# Reading a Charged Protein Surface, One Side Chain at a Time

The target is a DUF6894 domain-containing protein from Sphingomonadaceae. The site where the binder lands poses an awkward chemical problem: it has little broad greasy surface to grip. Small and branched hydrophobic residues (the target's A62, I63, L31, I38) sit among charges of both signs: R36, R55, R58 and R72 on one side of the ledger, E33, D41, E42, E59 and E67 on the other. A binder has to cover the hydrophobic patches while placing the right charge beside each of the target's.

The starting binder is an 87-residue minibinder that uses helices 1, 3 and 4. Helix 1 reaches the target's 39–43 loop, helix 3 rests near A66 and Q70, and helix 4 runs across the middle. Each round makes one edit to the current lead, and the edit is kept only if the prediction improves. Structures and binding effects alike are computed here, not measured.

Target sequence: MDFFCASGICSWRRRRRFGTPPEMARYYFHLHECGRIIHDDEGSELPTLDAARDRAVREARAIMSAEVAQGRLCLGCNIEVLDVRGRLAANIPFKEALALSGI

Starting binder: QKKLSDEDATKIAKAVAREYARSGDPDKALEVLAELGKEFGFDEEKVKRQFYEAMDILEETGLSESSKVLNELALIKLFRDHILKLQ

Folding the sequences together gives this model.
Amino acid sequence: MDFFCASGICSWRRRRRFGTPPEMARYYFHLHECGRIIHDDEGSELPTLDAARDRAVREARAIMSAEVAQGRLCLGCNIEVLDVRGRLAANIPFKEALALSGI
Amino acid sequence: QKKLSDEDATKIAKAVAREYARSGDPDKALEVLAELGKEFGFDEEKVKRQFYEAMDILEETGLSESSKVLNELALIKLFRDHILKLQ
């Protein structure tokens, strides 16, 4: 989405067409481990919130897969995704990264 | 050899695993591990073995994508857990 101004009327189109860099934003992925937190102090640049959410889901599934391989599974964990202003951009509870059945 | 706290193990795992996940270069990650070994006084060879074991477990899950390591947080957590288990 780019920000356009024409005849004093402005509409969104992110930024000027020429010479604009890719639209990246920085997101921080904090792992909440039922009372412990692994903080992401550096963050990662991603093109969209959807990409950040997809990464959080993939990370949650990777963690759970490794736990299952070791005979454990903690569904009470979550990944909290914050933007650069510290605002909640997404929250992925581990149990929402799965489709559970037979329980 | 000094017993590592949960906080110190997390710090070590973050630094080493992030370097590997972002560069894709295990030698660079091992350089970070060596520097941290001097700082924290842990057994570098035992901790290096735990790093490779954590990587092997994540590889076996089949969730890795192409040549870029996208499971940075998972590797941090798993490596931290392996460091703590070592003691």
């Amino acid at each position: 989405m780019d920000f356009f101004c024409a005849s004093g009327i402005c509409s969104w189109r992110r930024r000027r067409r020429f010479g604009t860099p890719p639209e990246m934003a920085r997101y921080y992925f904090h792992l909440h481990e039922c009372g412990r937190i692994i903080h992401d102090d550096e963050g990662s640049e991603l093109p969209t919130l959807d990409a950040a959410r997809d990464r959080a889901v993939r990370e949650a599934r990777a963690i759970m897969s490794a736990e299952v391989a070791q005979g454990r599974l903690c569904l009470g964990c979550n990944i909290e995704v914050l933007d650069v202003r510290g605002r909640l951009a997404a929250n992925i509870p581990f149990k929402e990264a799965l489709a559970l059945s037979g329980i | 050899q000094k017993k590592l706290s949960d906080e110190d193990a997390t710090k070590i795992a973050k630094a080493v695993a992030r370097e590997y996940a972002r560069s894709g270069d295990p030698d660079k990650a091992l350089e970070v591990l060596a520097e941290l070994g001097k700082e924290f006084g842990f057994d570098e060879e035992k901790v290096k073995r735990q790093f490779y074991e954590a990587m092997d477990i994540l590889e076996e899950t089949g969730l890795s994508e192409s040549s870029k390591v996208l499971n940075e947080l998972a590797l941090i957590k798993l490596f931290r857990d392996h460091i703590l288990k070592l003691q």

## Round 1: E60M

Q: Can you tell me whether E60M improves or worsens predicted binding to the target?

A: Neither; it looks neutral, and the current lead stays as it was. E60 is on the binder's helix 3 and has no steady contact with the target. M60 has none either, so swapping a charge for a greasy side chain probably changes little here. The binder's E65 loses its salt bridge with the target's R58, at no visible cost.

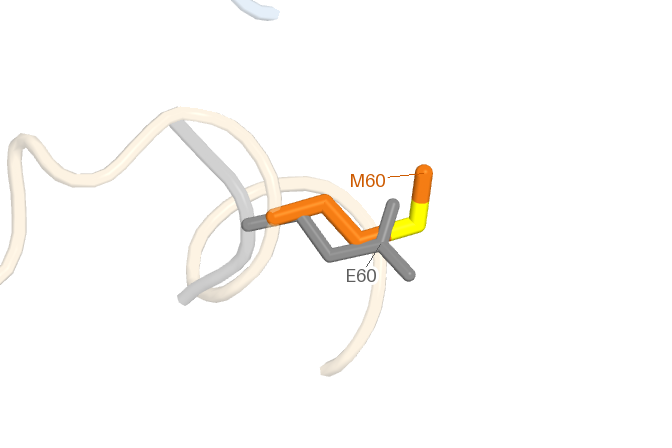
Close-up of E60M, with the old side chain in gray and the new one in orange; no target residue (blue) is close enough to be drawn. These views use one predicted model apiece and draw its polar contacts as dashes; a bond that most other predictions lack is treated as absent in the text.

## Round 2: D6N

Q: For the D6N variant, what is the direction of any predicted change in binding?

A: No directional change, so the lead is kept. D6, on helix 1, forms a salt bridge with the target's R36. N6 has no charge to offer and simply rests against that arginine. The model seems to treat this salt bridge as dispensable, perhaps because the remaining contact is enough.

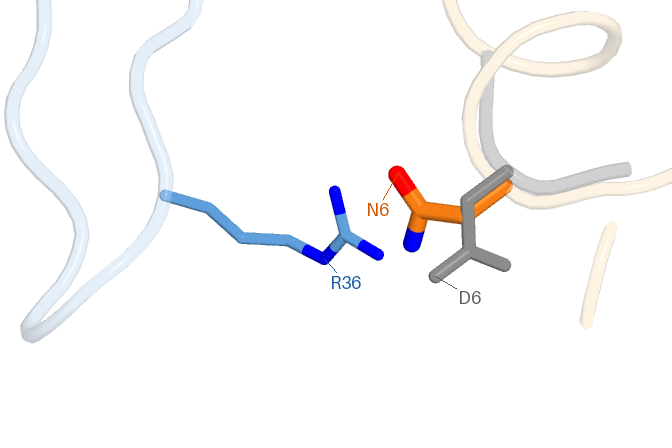
Close-up of D6N beside the target's R36.

## Round 3: N71G

Q: Would you expect N71G to destabilise the binder–target complex?

A: Yes, the complex is likely destabilised, and the edit is dropped. N71 sits on helix 4, where its side chain packs against the target's A62. Glycine has no side chain, and G71 only grazes A62 and E59. Lost packing is the likely reason, though the binder's R22 also gives up its hydrogen bond to the backbone of G43.

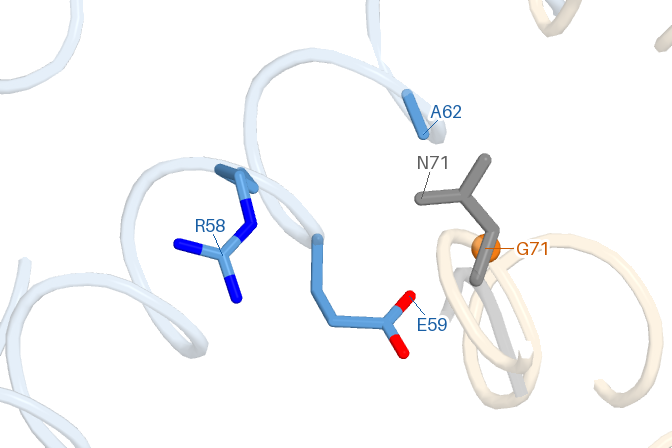
Close-up of N71G near the target's R58, E59 and A62.

## Round 4: R80A

Q: Is R80A predicted to improve or worsen binding to the target?

A: It worsens it, and the lead stands. R80, on helix 4, makes a salt bridge with the target's E33, although the like-charged R36 is also close. A80 cannot pair with E33 and only brushes R36. Two new salt bridges appear elsewhere, R18 with E42 and D81 with R36, but they don't rescue the prediction. Losing the positive charge opposite E33 probably matters more.

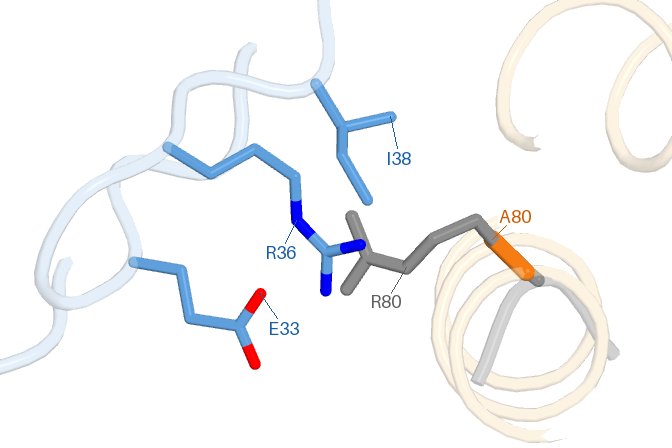
Close-up of R80A near the target's E33, R36 and I38.

## Round 5: K77Y

Q: Which way does predicted binding move for the K77Y variant?

A: Downward, and by a large margin; the edit is not kept. K77 is at the heart of helix 4's contact. It packs on the target's L31, E33, I38 and I63 and makes salt bridges with both E33 and E67. With tyrosine there, the model cannot settle on a dependable placement, so there are no new contacts to interpret. A bulky aromatic without lysine's positive charge is likely a poor match for two acids.

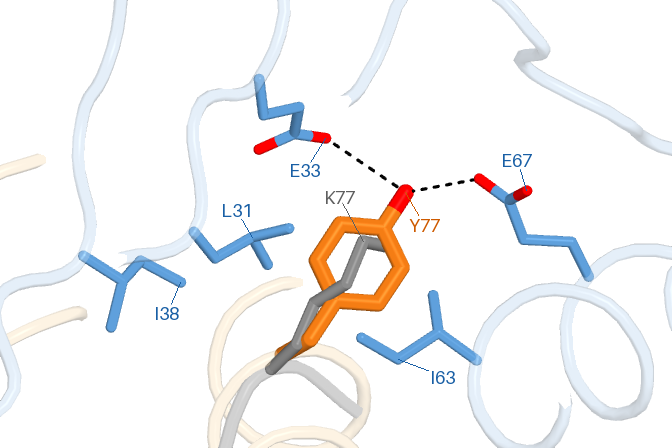
Close-up of K77Y near the target's L31, E33, I38, I63 and E67.

## Round 6: I57L

Q: Would I57L be expected to destabilise the complex?

A: No, complex stability likely stays the same, and I57 remains in the lead. This helix 3 residue packs on the target's A66 and Q70, and L57 does exactly that too. The two side chains are similar in size and equally greasy, which fits the flat result.

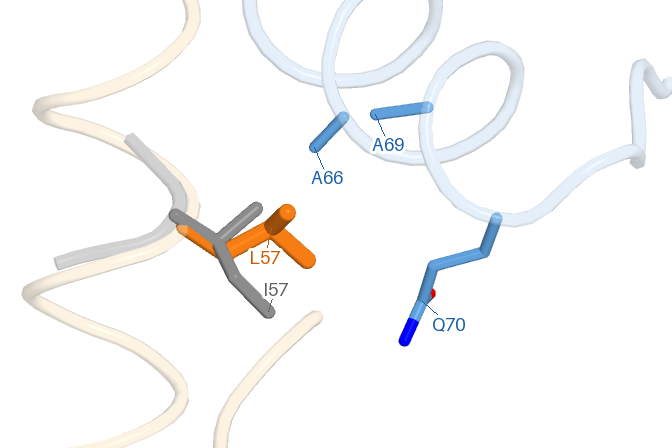
Close-up of I57L near the target's A66, A69 and Q70.

## Round 7: N71K

Q: Does N71K improve or worsen predicted binding to the target?

A: It worsens it severely, so N71 stays. This is the helix 4 position that packs on the target's A62. Lysine is longer and positively charged, and the modelled complex no longer has a trustworthy arrangement. With the target's R58 nearby, the added charge may be unwelcome, but the prediction offers no reliable contacts to confirm that.

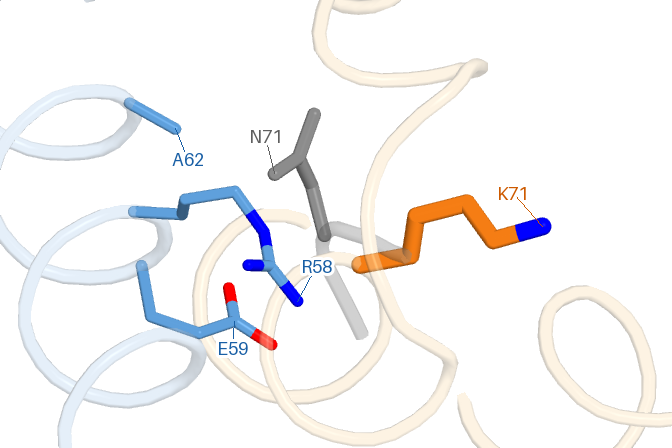
Close-up of N71K, laid onto the earlier design's pose, near the target's R58, E59 and A62.

## Round 8: I57V

Q: In which direction, if any, does I57V shift predicted binding?

A: No directional change; the lead carries on without it. On helix 3, I57 touches the target's A66 and Q70, while the shorter V57 keeps only A66. Trimming the side chain gives up a contact the model doesn't appear to need.

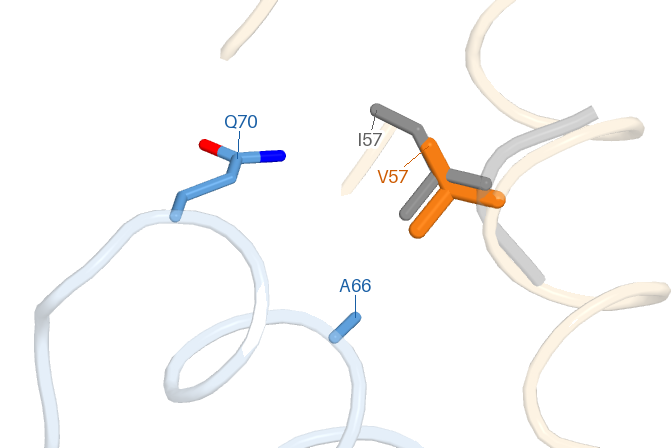
Close-up of I57V near the target's A66 and Q70.

## Round 9: K77N

Q: Is K77N likely to destabilise the binder–target complex?

A: Yes, the complex is likely destabilised, and K77 is retained. N77 still packs on the target's L31 and I38 and forms a hydrogen bond to E33. What disappears is the pair of salt bridges with E33 and E67. A short, neutral side chain probably cannot replace a long, positive one between two acids.

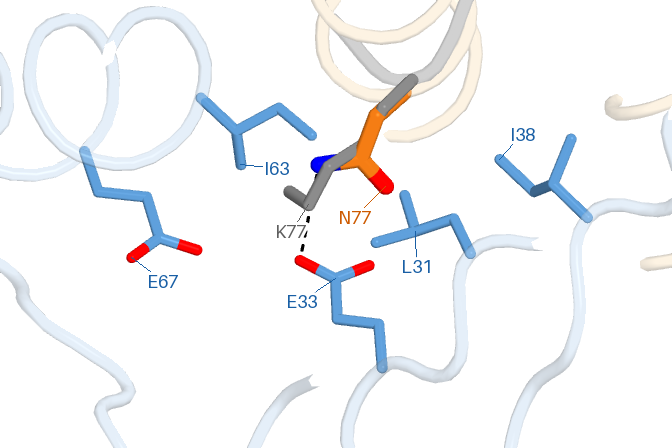
Close-up of K77N near the target's L31, E33, I38, I63 and E67.

## Round 10: R80Q

Q: Can you tell me whether R80Q is predicted to strengthen or weaken binding?

A: It weakens it, by a wide margin, and is set aside. Glutamine is polar but uncharged, so R80's salt bridge with the target's E33 is lost, and Q80 only skims R36 and I38. That fits a need for positive charge here. The contacts don't explain why glutamine fares worse than alanine did.

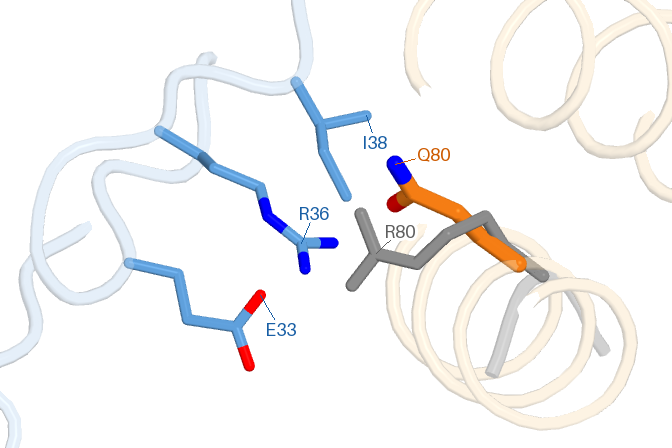
Close-up of R80Q near the target's E33, R36 and I38.

## Round 11: I57T

Q: For I57T, what direction of change in binding is predicted?

A: None to speak of, and the lead is unchanged. T57 keeps the contact with the target's A66 but not the one with Q70. Threonine is more polar than isoleucine, so this edge of helix 3 seems undemanding about greasiness as well as shape.

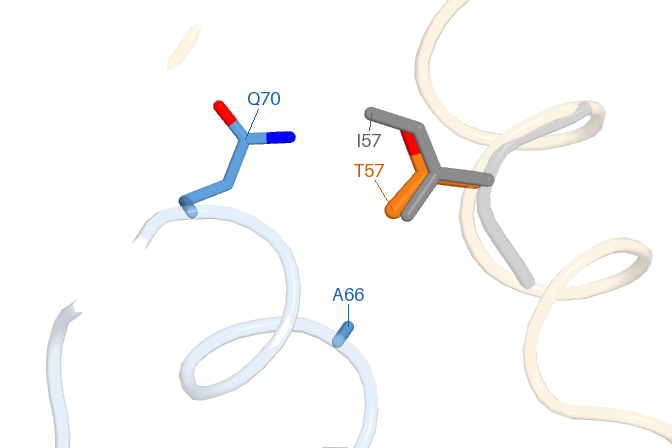
Close-up of I57T near the target's A66 and Q70.

## Round 12: K77S

Q: Would you expect K77S to destabilise the complex?

A: Yes, likely by a great deal, so the lysine stays. S77 keeps a hydrogen bond to the target's E33, but the packing on L31, I38 and I63 is gone, along with both salt bridges. Serine is probably too small and, being neutral, lacks the charge this spot rewards.

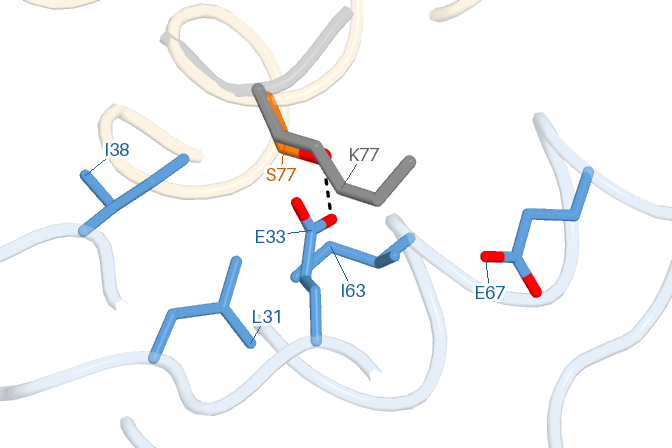
Close-up of K77S near the target's L31, E33, I38, I63 and E67.

## Round 13: A34L

Q: Does A34L improve or worsen predicted binding to the target?

A: It improves it, and A34L becomes part of the current lead. Position 34 is on helix 2 and has no steady target contact before or after. Elsewhere, the binder's R18 trades D40 for E42, L73 gains F29 and K77 packs on E67, while R22 loses its contacts with E42 and G43. Those shifts accompany the gain, but they don't show how a leucine at this distance produces it.

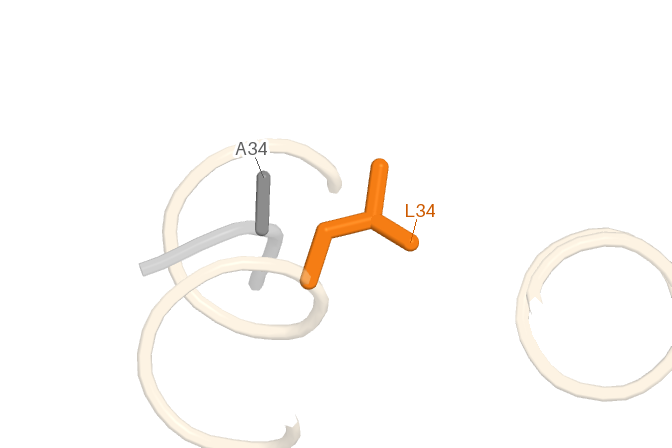
Close-up of A34L, with the old binder laid onto the new pose; no target residue is close enough to be drawn.

## Round 14: K77H

Q: Which direction is predicted for binding in the K77H variant?

A: Sharply downward, and the edit is rejected. In the new lead, K77 packs on the target's L31, I63 and E67 and pairs with E33 and E67. H77 keeps all of that packing and adds a hydrogen bond to E33, yet both salt bridges vanish. Histidine is mostly uncharged at neutral pH, so a lasting positive charge is likely what's missing.

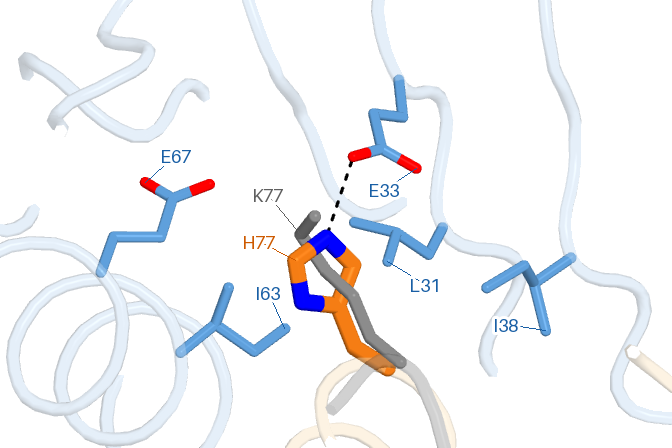
Close-up of K77H near the target's L31, E33, I38, I63 and E67.

## Round 15: E65N

Q: Is E65N expected to destabilise the binder–target complex?

A: No, complex stability likely stays the same, and E65 is left in place. This loop residue paired with the target's R58 in the starting design, but it has no steady contact in the current lead. N65 has none either, so there is little for the edit to disturb.

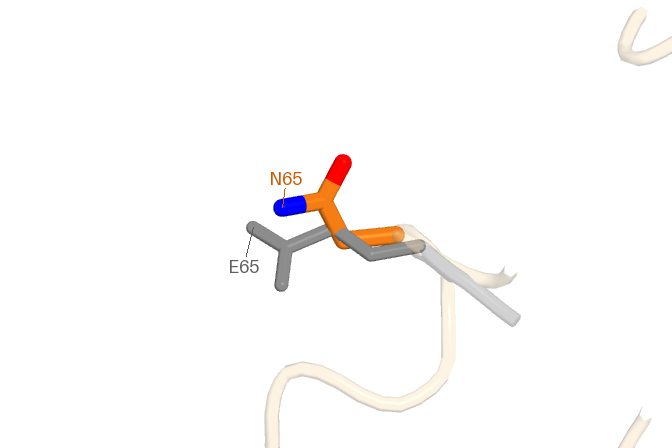
Close-up of E65N, with no target residue close enough to be drawn.

## Round 16: E60I

Q: Can you tell me whether E60I makes predicted binding better or worse?

A: Neither; it looks neutral, and the lead is not altered. E60 merely grazes the target's A69 from helix 3, and I60 has no steady contact. As with methionine earlier, a greasy side chain likely has nothing to grip here.

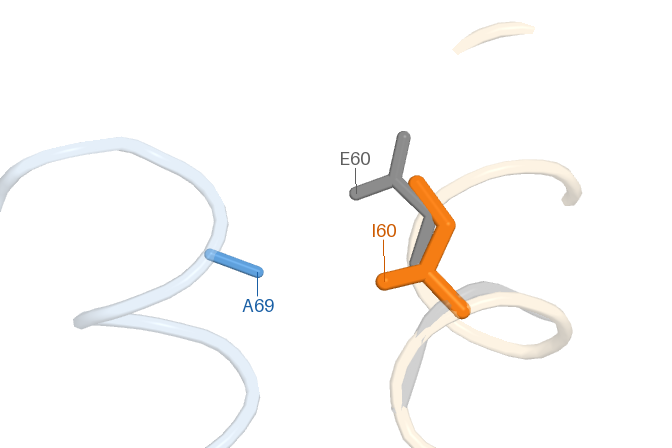
Close-up of E60I near the target's A69.

## Round 17: D6N

Q: With A34L now in the lead, which way does D6N move predicted binding?

A: No directional change, so D6 remains. The helix 1 salt bridge with the target's R36 is lost again, and this time N6 hardly reaches that arginine. The repeat suggests that the charge pair adds little in either background.

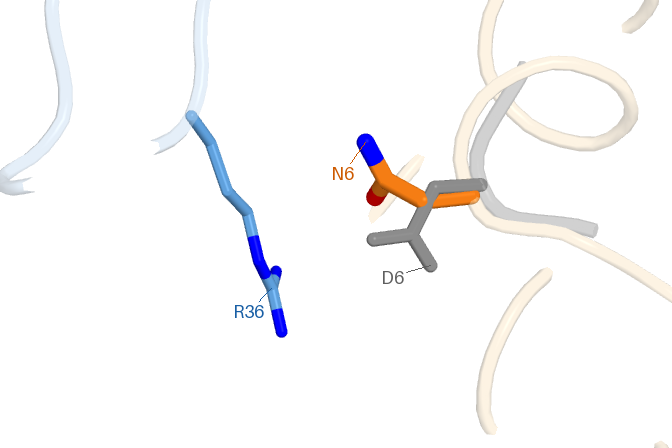
Close-up of D6N in the A34L background, beside the target's R36.

## Round 18: K14D

Q: Would K14D be expected to destabilise the complex?

A: Yes, the complex is likely destabilised, and K14 is kept. From helix 1, K14 makes a salt bridge with the target's D41 and a hydrogen bond to the backbone of H39. D14 has no steady contact. Reversing the charge puts an acid where the target already has one, so repulsion probably adds to the loss.

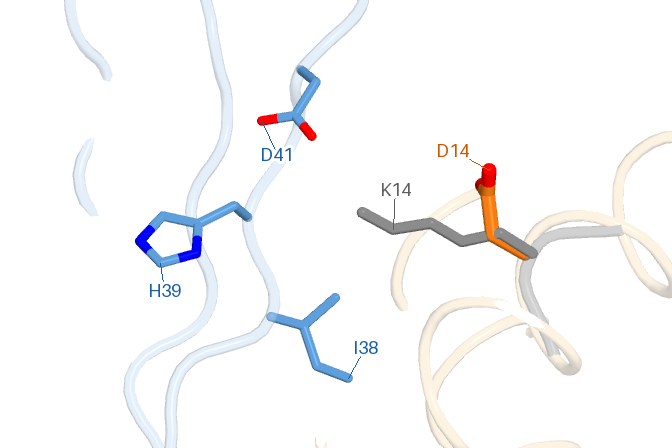
Close-up of K14D near the target's I38, H39 and D41.

## Round 19: L70D

Q: Is L70D predicted to improve or worsen binding to the target?

A: It improves it, and L70D joins A34L in the lead. L70, at the start of helix 4, has no steady target contact. D70 packs on the target's R58 and forms a salt bridge with it. A negative side chain beside an arginine is a natural match, and likely accounts for the gain.

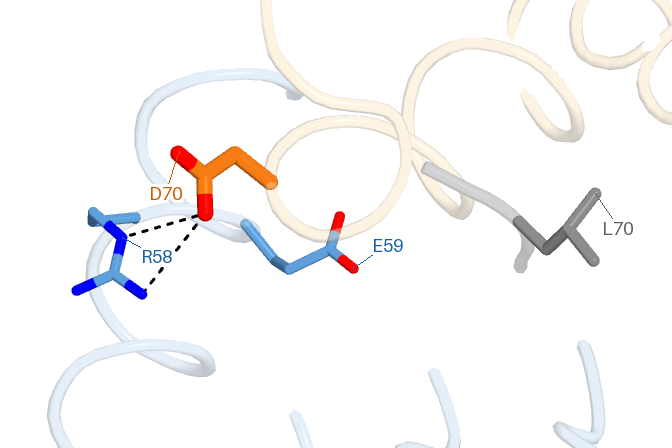
Close-up of L70D, with the old binder laid onto the new pose, near the target's R58 and E59.

The overall best design is therefore the starting binder with A34L/L70D, predicted to bind far better than the start.

Final binder: QKKLSDEDATKIAKAVAREYARSGDPDKALEVLLELGKEFGFDEEKVKRQFYEAMDILEETGLSESSKVDNELALIKLFRDHILKLQ

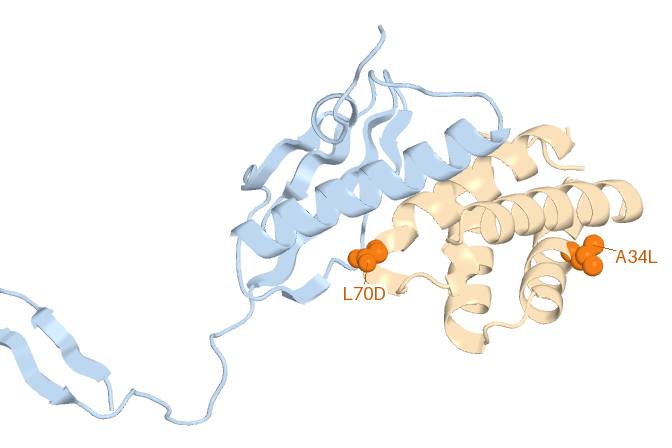
The whole final complex, with the target in pale blue, the binder in pale orange and the side chains that differ from the start as orange spheres.

## What this target wants from a binder

The predictions favor a binder that answers the target's charges at a few central points. Position 77 is the most thoroughly tested. Facing the target's E33 and E67, it favors lysine: tyrosine, asparagine, serine and histidine all lose ground, even when packing or a hydrogen bond survives. Position 80 favors arginine opposite E33, since neutral alanine and glutamine both do worse. Position 14 favors lysine near D41, and an acid there is best avoided.

Near the target's R58 the preference flips, and an aspartate at position 70 is favored. Position 71, against A62, favors asparagine over both glycine, which leaves too little to pack, and lysine, which is long and charged.

Not every contact matters equally. Position 57 tolerates leucine, valine and threonine, and losing D6's salt bridge with R36 costs nothing visible in two backgrounds. Positions 60 and 65 also look permissive to the few changes tried. L73 and I76 cover hydrophobic target residues in the final model, but neither was tested, so their importance is open.

Finally, A34L is a reminder to look beyond the interface. The predictions favor leucine there without revealing why, so it is better treated as a lead to test than as a rule.